Client: What is the target, and where is the site?

Consultant: It is the WD40 repeat-containing protein SMU1 from Myxobolidae, possibly just one domain. The site is a strand edge near the end of the chain, with its neighbouring loops. All structures and binding outcomes here are computed, not measured.

Client: The target sequence is MIMENPVTSLVFGESDLLASGDSRGLIKVWRVETGQCVKRFDNAHNQSITCLLFSITKDHLFSGSTDCLIRCHSLKSGSILKEFSGHESFVNSICYSHDGHNLISTGSDGSIRVFLIIT

The starting minibinder is LHEVKIRIPEEGGNTILAMELIRQADGEILKRQELIYPLDVSAETIMSAIEDFLREARRIAEAQ

The predicted pose of the binder on its target:
């Protein structure tokens, strides 16, 4: 019998999407109306997913983890597009700055990190 | 890739805003600033200082 791991994070996206992360680093994306899992990210992280964020452009998903990493995933291809290191302990939260030019994260290392996204 | 590390500890009866611009490729600190405030400093004052630092940090990062 294969048992599901505890769900540790959720975020709604636009266009009827919901992303979930579990305690082993698995991310799933669901169509809310149908309940169908439309995408899986089996190797998103090696540890618990603590936070999730759909990109402003709606084609990417950011994830933060107790592995101290933040990763950007393509919703189309499922590949890891970018990795943000720097936190020295668990990543607890991620969000965009108000102007959308920065990714902001908080960690158990007691710091706020602002990643300067140049697009 | 560049990041700004921000810490806001309370030490010795003060609120300290510590900010560093870090180049992630080698970990070099390109800019550092520490501002010391009374404990009752407003959030508006803290945010304004952060915004000023981020503006300069972006300029420095883009010149790299």

How do they meet?

Consultant: The binder's first strand pairs with the target's: His2, Val4 and Ile6 form backbone hydrogen bonds to target Leu116, Val114 and Ile112. Binder Glu3 forms a salt bridge with target Arg113. Binder Gln24, in a loop, and Arg58, on the helix, hydrogen-bond to either side.

Client: The first trial is H2Y/E3H/K31A. Gain, loss, or wash?

Consultant: A large predicted gain, making this the current lead. Binder His3 trades the salt bridge for a hydrogen bond and packing with target Arg113, still touching Phe115. A flat, polar ring may suit that pair. Binder Tyr2 keeps its backbone bond to target Leu116 but stops packing there, and position 31 makes no steady contact. No single change can take the credit.

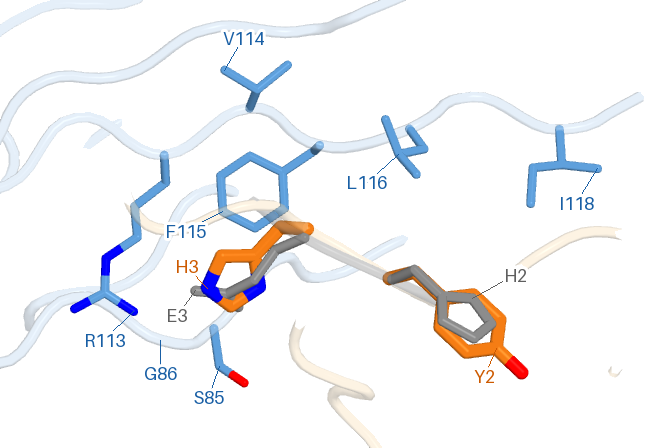
E3H and H2Y near target Arg113, Phe115 and Leu116, with old side chains gray, new ones orange and target residues blue. The close-ups each come from a single predicted structure, whose polar contacts are dashed; a bond that most other predictions lack is treated as absent in the text.

Client: Does Y2H/H3Y/F53Y/E62L make a weaker binder?

Consultant: Yes, it is predicted weaker. Binder Tyr3 keeps the histidine's contacts and adds target Gly86, His2 keeps the backbone bond, and Leu62 rests on target Ile118 as glutamate did. Position 53 stays off the interface. The contacts don't explain the loss.

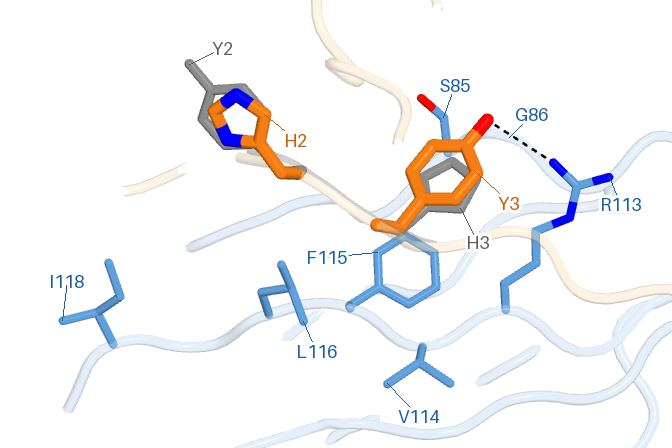
H3Y and Y2H near target Gly86, Arg113, Phe115 and Leu116.

Client: True or false: L1I/K5A/L21F/L54F binds less tightly than the current lead.

Consultant: True, much less in the prediction. Binder Ile1 keeps target Phe84 but loses Lys82, and Ala5 gives up target Ser111. Binder Phe21 and Phe54 lie against target Leu116 and Val114, while Arg58 loses its bond to target Asn102. The bulkier rings may displace the helix.

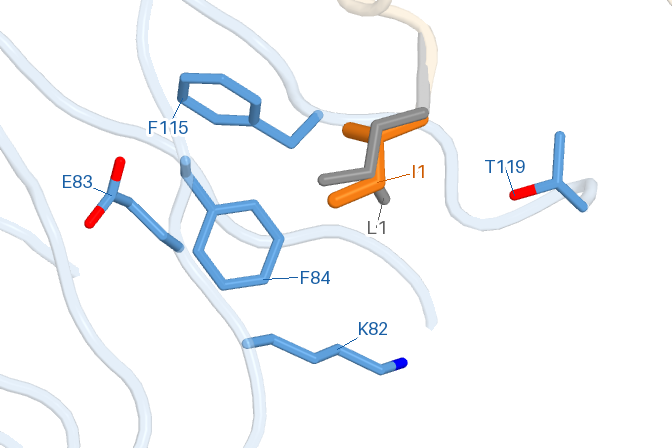
L1I near target Lys82 and Phe84.

Client: Quick check on E20D/A43P/E56A: gain, loss, or wash?

Consultant: A predicted wash, so the lead stays. None of these binder positions steadily touches the target, before or after.

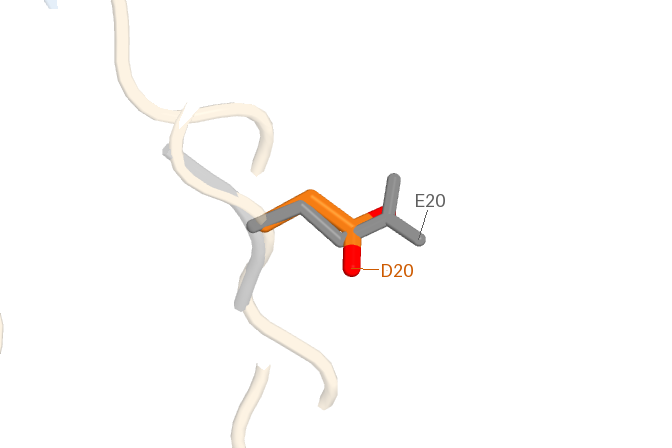
E20D, with no target residue close enough to draw.

Client: Would L21A/I22L/A57E/A61H weaken binding?

Consultant: Yes, greatly, and the prediction finds no reliable pose. In the lead, binder Leu21 and Ala57 graze target Leu116, Ile22 grazes Arg113, and Ala61 sits by Leu116 and Ile118. Larger, polar groups at 57 and 61 may fit poorly against those hydrophobic residues.

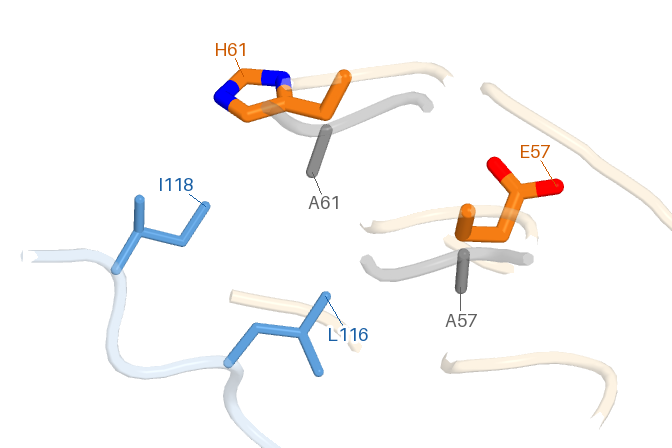
A61H and A57E overlaid on the lead's pose, near target Leu116 and Ile118.

Client: True or false: V4W/R7Q/R58S/A61L loosens binding.

Consultant: True, with a large predicted loss and no dependable pose. Tryptophan may crowd the pairing of binder position 4 with target Val114. Serine is probably too short for binder Arg58's bonds to target His101, Asn102 and Ile117. Binder Arg7's bond to the target Asp109 backbone and the fit at 61 are also at risk.

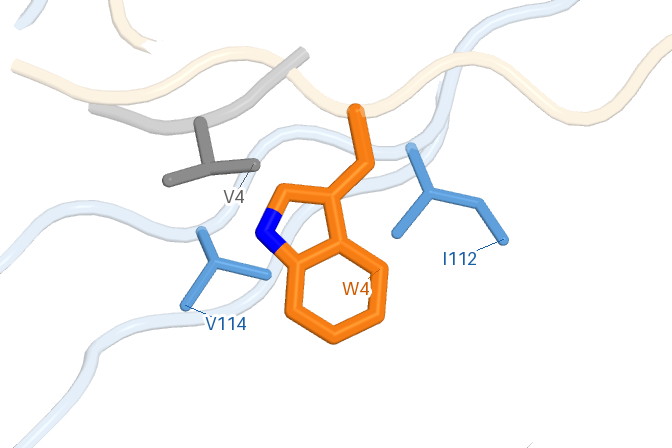
V4W overlaid on the lead's pose, near target Ile112 and Val114.

Client: How about E20D/L21I/I36V/E62Q: gain, loss, or wash?

Consultant: A predicted gain, and this becomes the current lead. Where binder Glu62 rested on target Ile118, Gln62 hydrogen-bonds to the Thr119 backbone. Binder Arg58 gains a bond to the target Ile118 backbone. A neutral amide, able to donate and accept, may suit the chain's end better than an acid. The other three new residues make no steady contact, but could act indirectly.

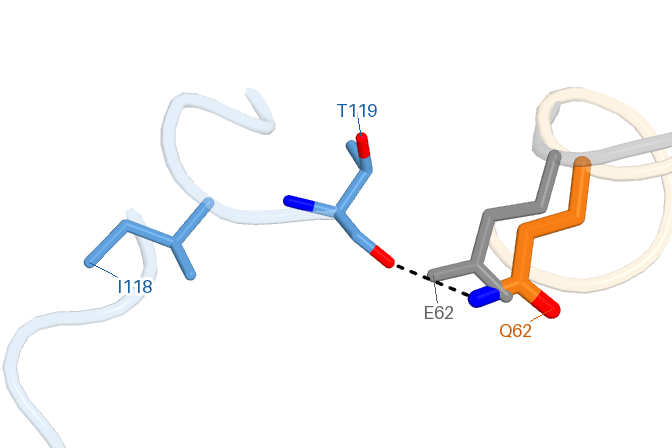
E62Q near target Ile118 and Thr119.

Client: Might P9Y/E44R/Q62E make it weaker?

Consultant: Yes, weaker as modelled. Binder Glu62 loses the bond to target Thr119, while positions 9 and 44 remain off the interface. That supports glutamine at 62 without isolating its effect.

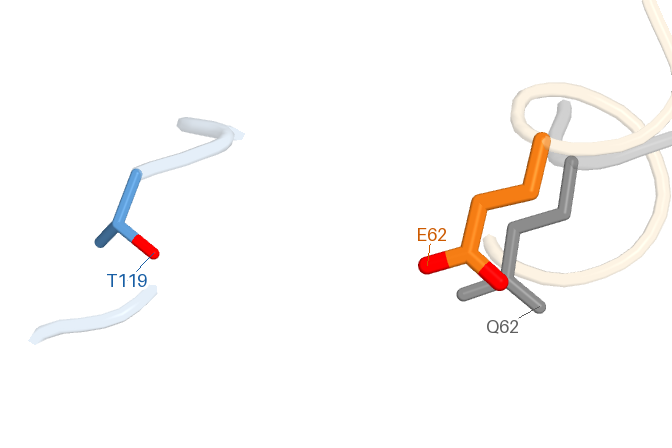
Q62E near target Thr119.

Client: True or false: Y2L/Q24R/R58Q binds less tightly.

Consultant: True, far less by prediction, and its placement is uncertain. In the lead, binder Tyr2 pairs with target Leu116, Gln24 bonds to the backbone of Glu83 and Ser85, and Arg58 spans Asn102, Leu116 and Ile118. Lengthening 24 while shortening 58 may upset both flanks.

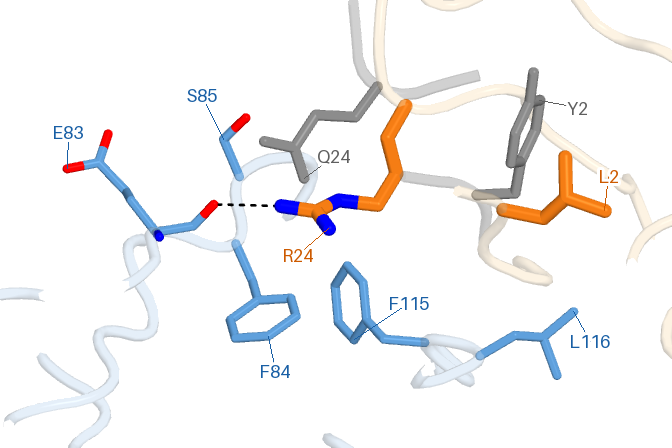
Q24R and Y2L near target Glu83, Ser85 and Leu116.

Client: Gain, loss, or wash for Y2H/H3Y/A43P?

Consultant: A computed wash, so the lead holds. Binder His2 keeps the backbone bond, Tyr3 again adds target Gly86, and Pro43 makes no steady contact. Binder Gln24 and Gln62 add contacts, while Arg58 stops packing on target Leu116. Either ring seems acceptable at 2 and 3, hinting that the second trial's loss came from F53Y or E62L, though the background differs.

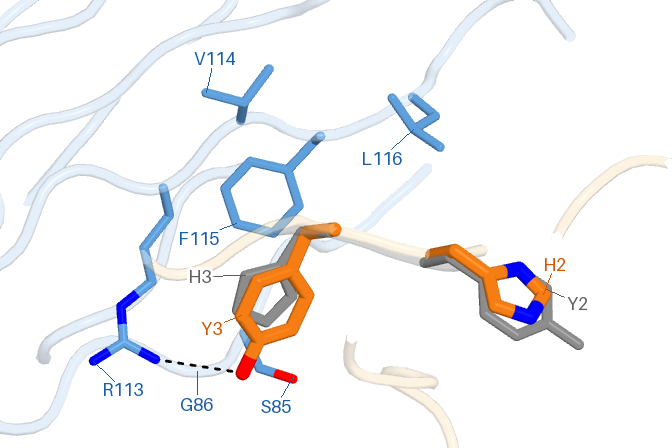
H3Y and Y2H near target Gly86, Arg113, Phe115 and Leu116.

Client: Could you tell me whether V4Q/Q24K/R58N is a weaker binder?

Consultant: It is predicted far weaker, with no trustworthy pose. Binder position 4 turns polar beside hydrophobic target Val114. Lysine at 24 cannot accept hydrogen bonds as glutamine can, and asparagine at 58 lacks arginine's reach. Any of these could be responsible.

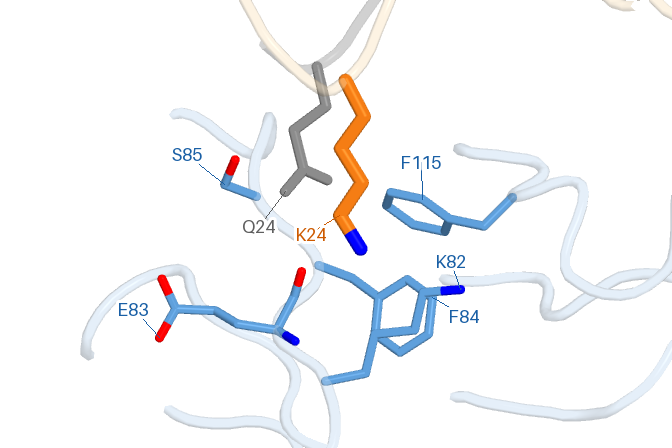
Q24K overlaid on the lead's pose, near target Glu83 and Ser85.

Client: True or false: L1F/K5L/Q24F/L54Q weakens the hold.

Consultant: True, the predicted hold is much weaker and the pose unresolved. Phenylalanine at binder position 24 has no polar group for the target backbone, and Gln54 replaces a leucine that lay against target Val114. Binder Leu5 removes a positive charge near target Arg113, but any benefit is hidden, as is the effect of Phe1 by target Phe84.

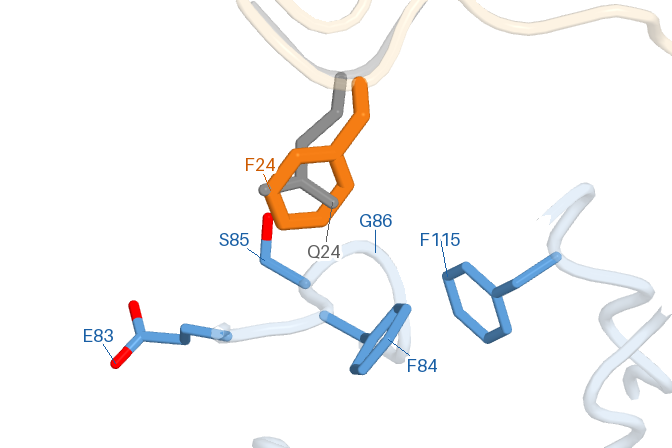
Q24F overlaid on the lead's pose, near target Glu83, Phe84 and Ser85.

Client: Is L1M/Y2R/H3Y/I6V a gain, a loss, or a wash?

Consultant: A large predicted loss, without a settled pose. Binder Tyr3 was tolerated earlier, so suspicion falls on the lead's Leu1, against target Phe84, and its Tyr2 and Ile6, which pair with target Leu116 and Ile112. Side chains may help position a strand even when its backbone does the bonding.

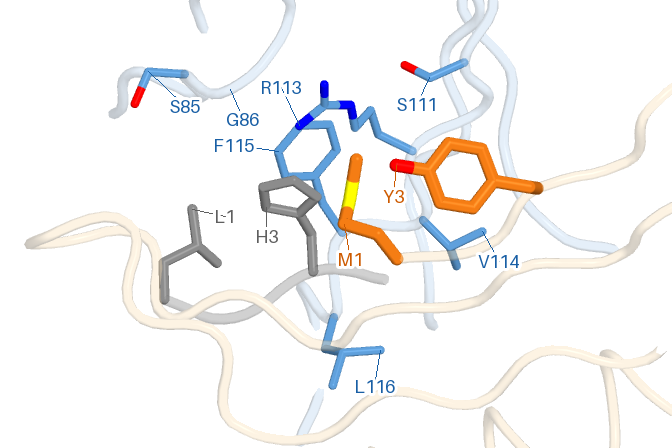
H3Y and L1M overlaid on the lead's pose, near target Arg113 and Phe115.

Client: Does Y2F/H3N/I21L/F53Y come out weaker?

Consultant: Yes, much weaker in the prediction, with no convincing pose. Binder Asn3 lacks the ring that lay against target Arg113 and Phe115, and Phe2 drops a hydroxyl. Leu21 was present in earlier leads. F53Y, though off the interface, appears in a second losing trial, so the cause stays open.

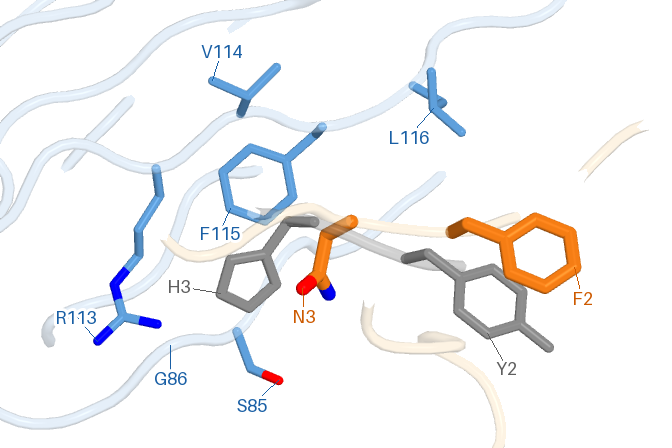
H3N and Y2F near target Arg113, Phe115 and Leu116.

Client: True or false: H3Q/V4F/I6H/Q24L binds less tightly than the current lead.

Consultant: True, predicted binding falls sharply and no clear pose emerges. The binder loses its ring at 3 and its amide at 24. Rings also replace Val4 and Ile6, whose branched side chains favor a strand, possibly disturbing the pairing with target Val114 and Ile112.

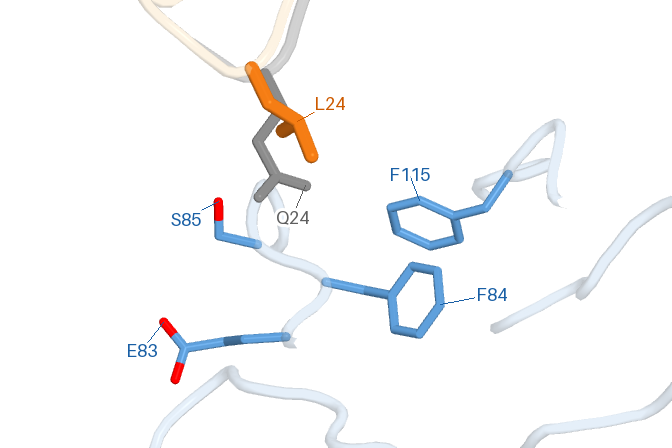
Q24L overlaid on the lead's pose, near target Glu83 and Ser85.

Client: Quick check on V4W/R7Q/R58N: gain, loss, or wash?

Consultant: A large computed loss, with no firm placement. Much as in the sixth trial, the binder gains bulk opposite target Val114 and gives up the arginines that reach Ser111 and Asn102. Binder Ala61 is untouched this time, so these changes suffice together.

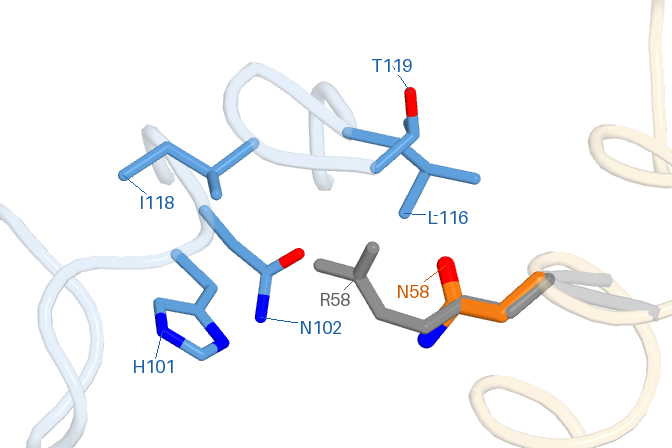
R58N overlaid on the lead's pose, near target Asn102, Leu116 and Ile118.

Client: I wonder whether V4R/K5N/R7M/L54I weakens binding.

Consultant: It does, by a wide predicted margin, and the pose is doubtful. Binder Arg4 brings bulk and charge beside target Val114, where Leu54 is also reshaped. Binder Lys5 and Arg7, which both leaned on target Ser111, are replaced. Keeping Arg58 is not enough here.

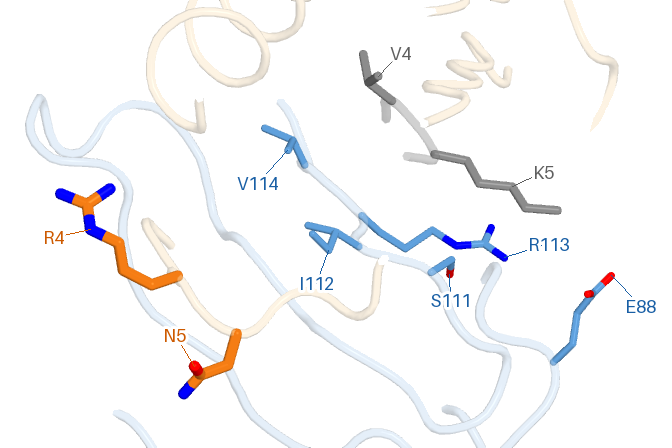
K5N and V4R overlaid on the lead's pose, near target Ser111, Arg113 and Val114.

Client: Which design is best overall?

Consultant: The lead from the seventh trial, carrying H2Y/E3H/E20D/L21I/K31A/I36V/E62Q. It is predicted to bind far better than the start, with a confidently modelled interface.

Its sequence is LYHVKIRIPEEGGNTILAMDIIRQADGEILARQELVYPLDVSAETIMSAIEDFLREARRIAQAQ

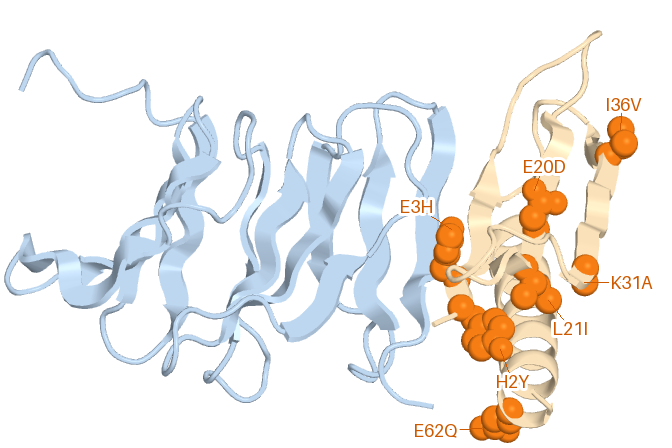
The whole final complex, with the target pale blue, the binder pale orange and side chains that differ from the start as orange spheres.

Client: So what does this target want from a binder?

Consultant: The predictions favor a strand paired with target Ile112, Val114 and Leu116, using branched hydrophobic residues at binder positions 4 and 6. They favor histidine or tyrosine at 2, and again at 3, where the ring meets target Arg113 and Phe115. Binder Leu1 and Leu54 cover target Phe84 and Val114, while Lys5 and Arg7 lean on Ser111.

On the flanks, they favor polar groups that reach the target's backbone: binder Gln24 for Glu83 and Ser85, Gln62 for Thr119, and Arg58 for Ile118, along with its bond to Asn102.

They argue against bulk or polarity at binder position 4, enlarging Ala57 or Ala61, shortening Arg58, and replacing Gln24 or Leu54. Every trial combined changes, so these preferences are inferences.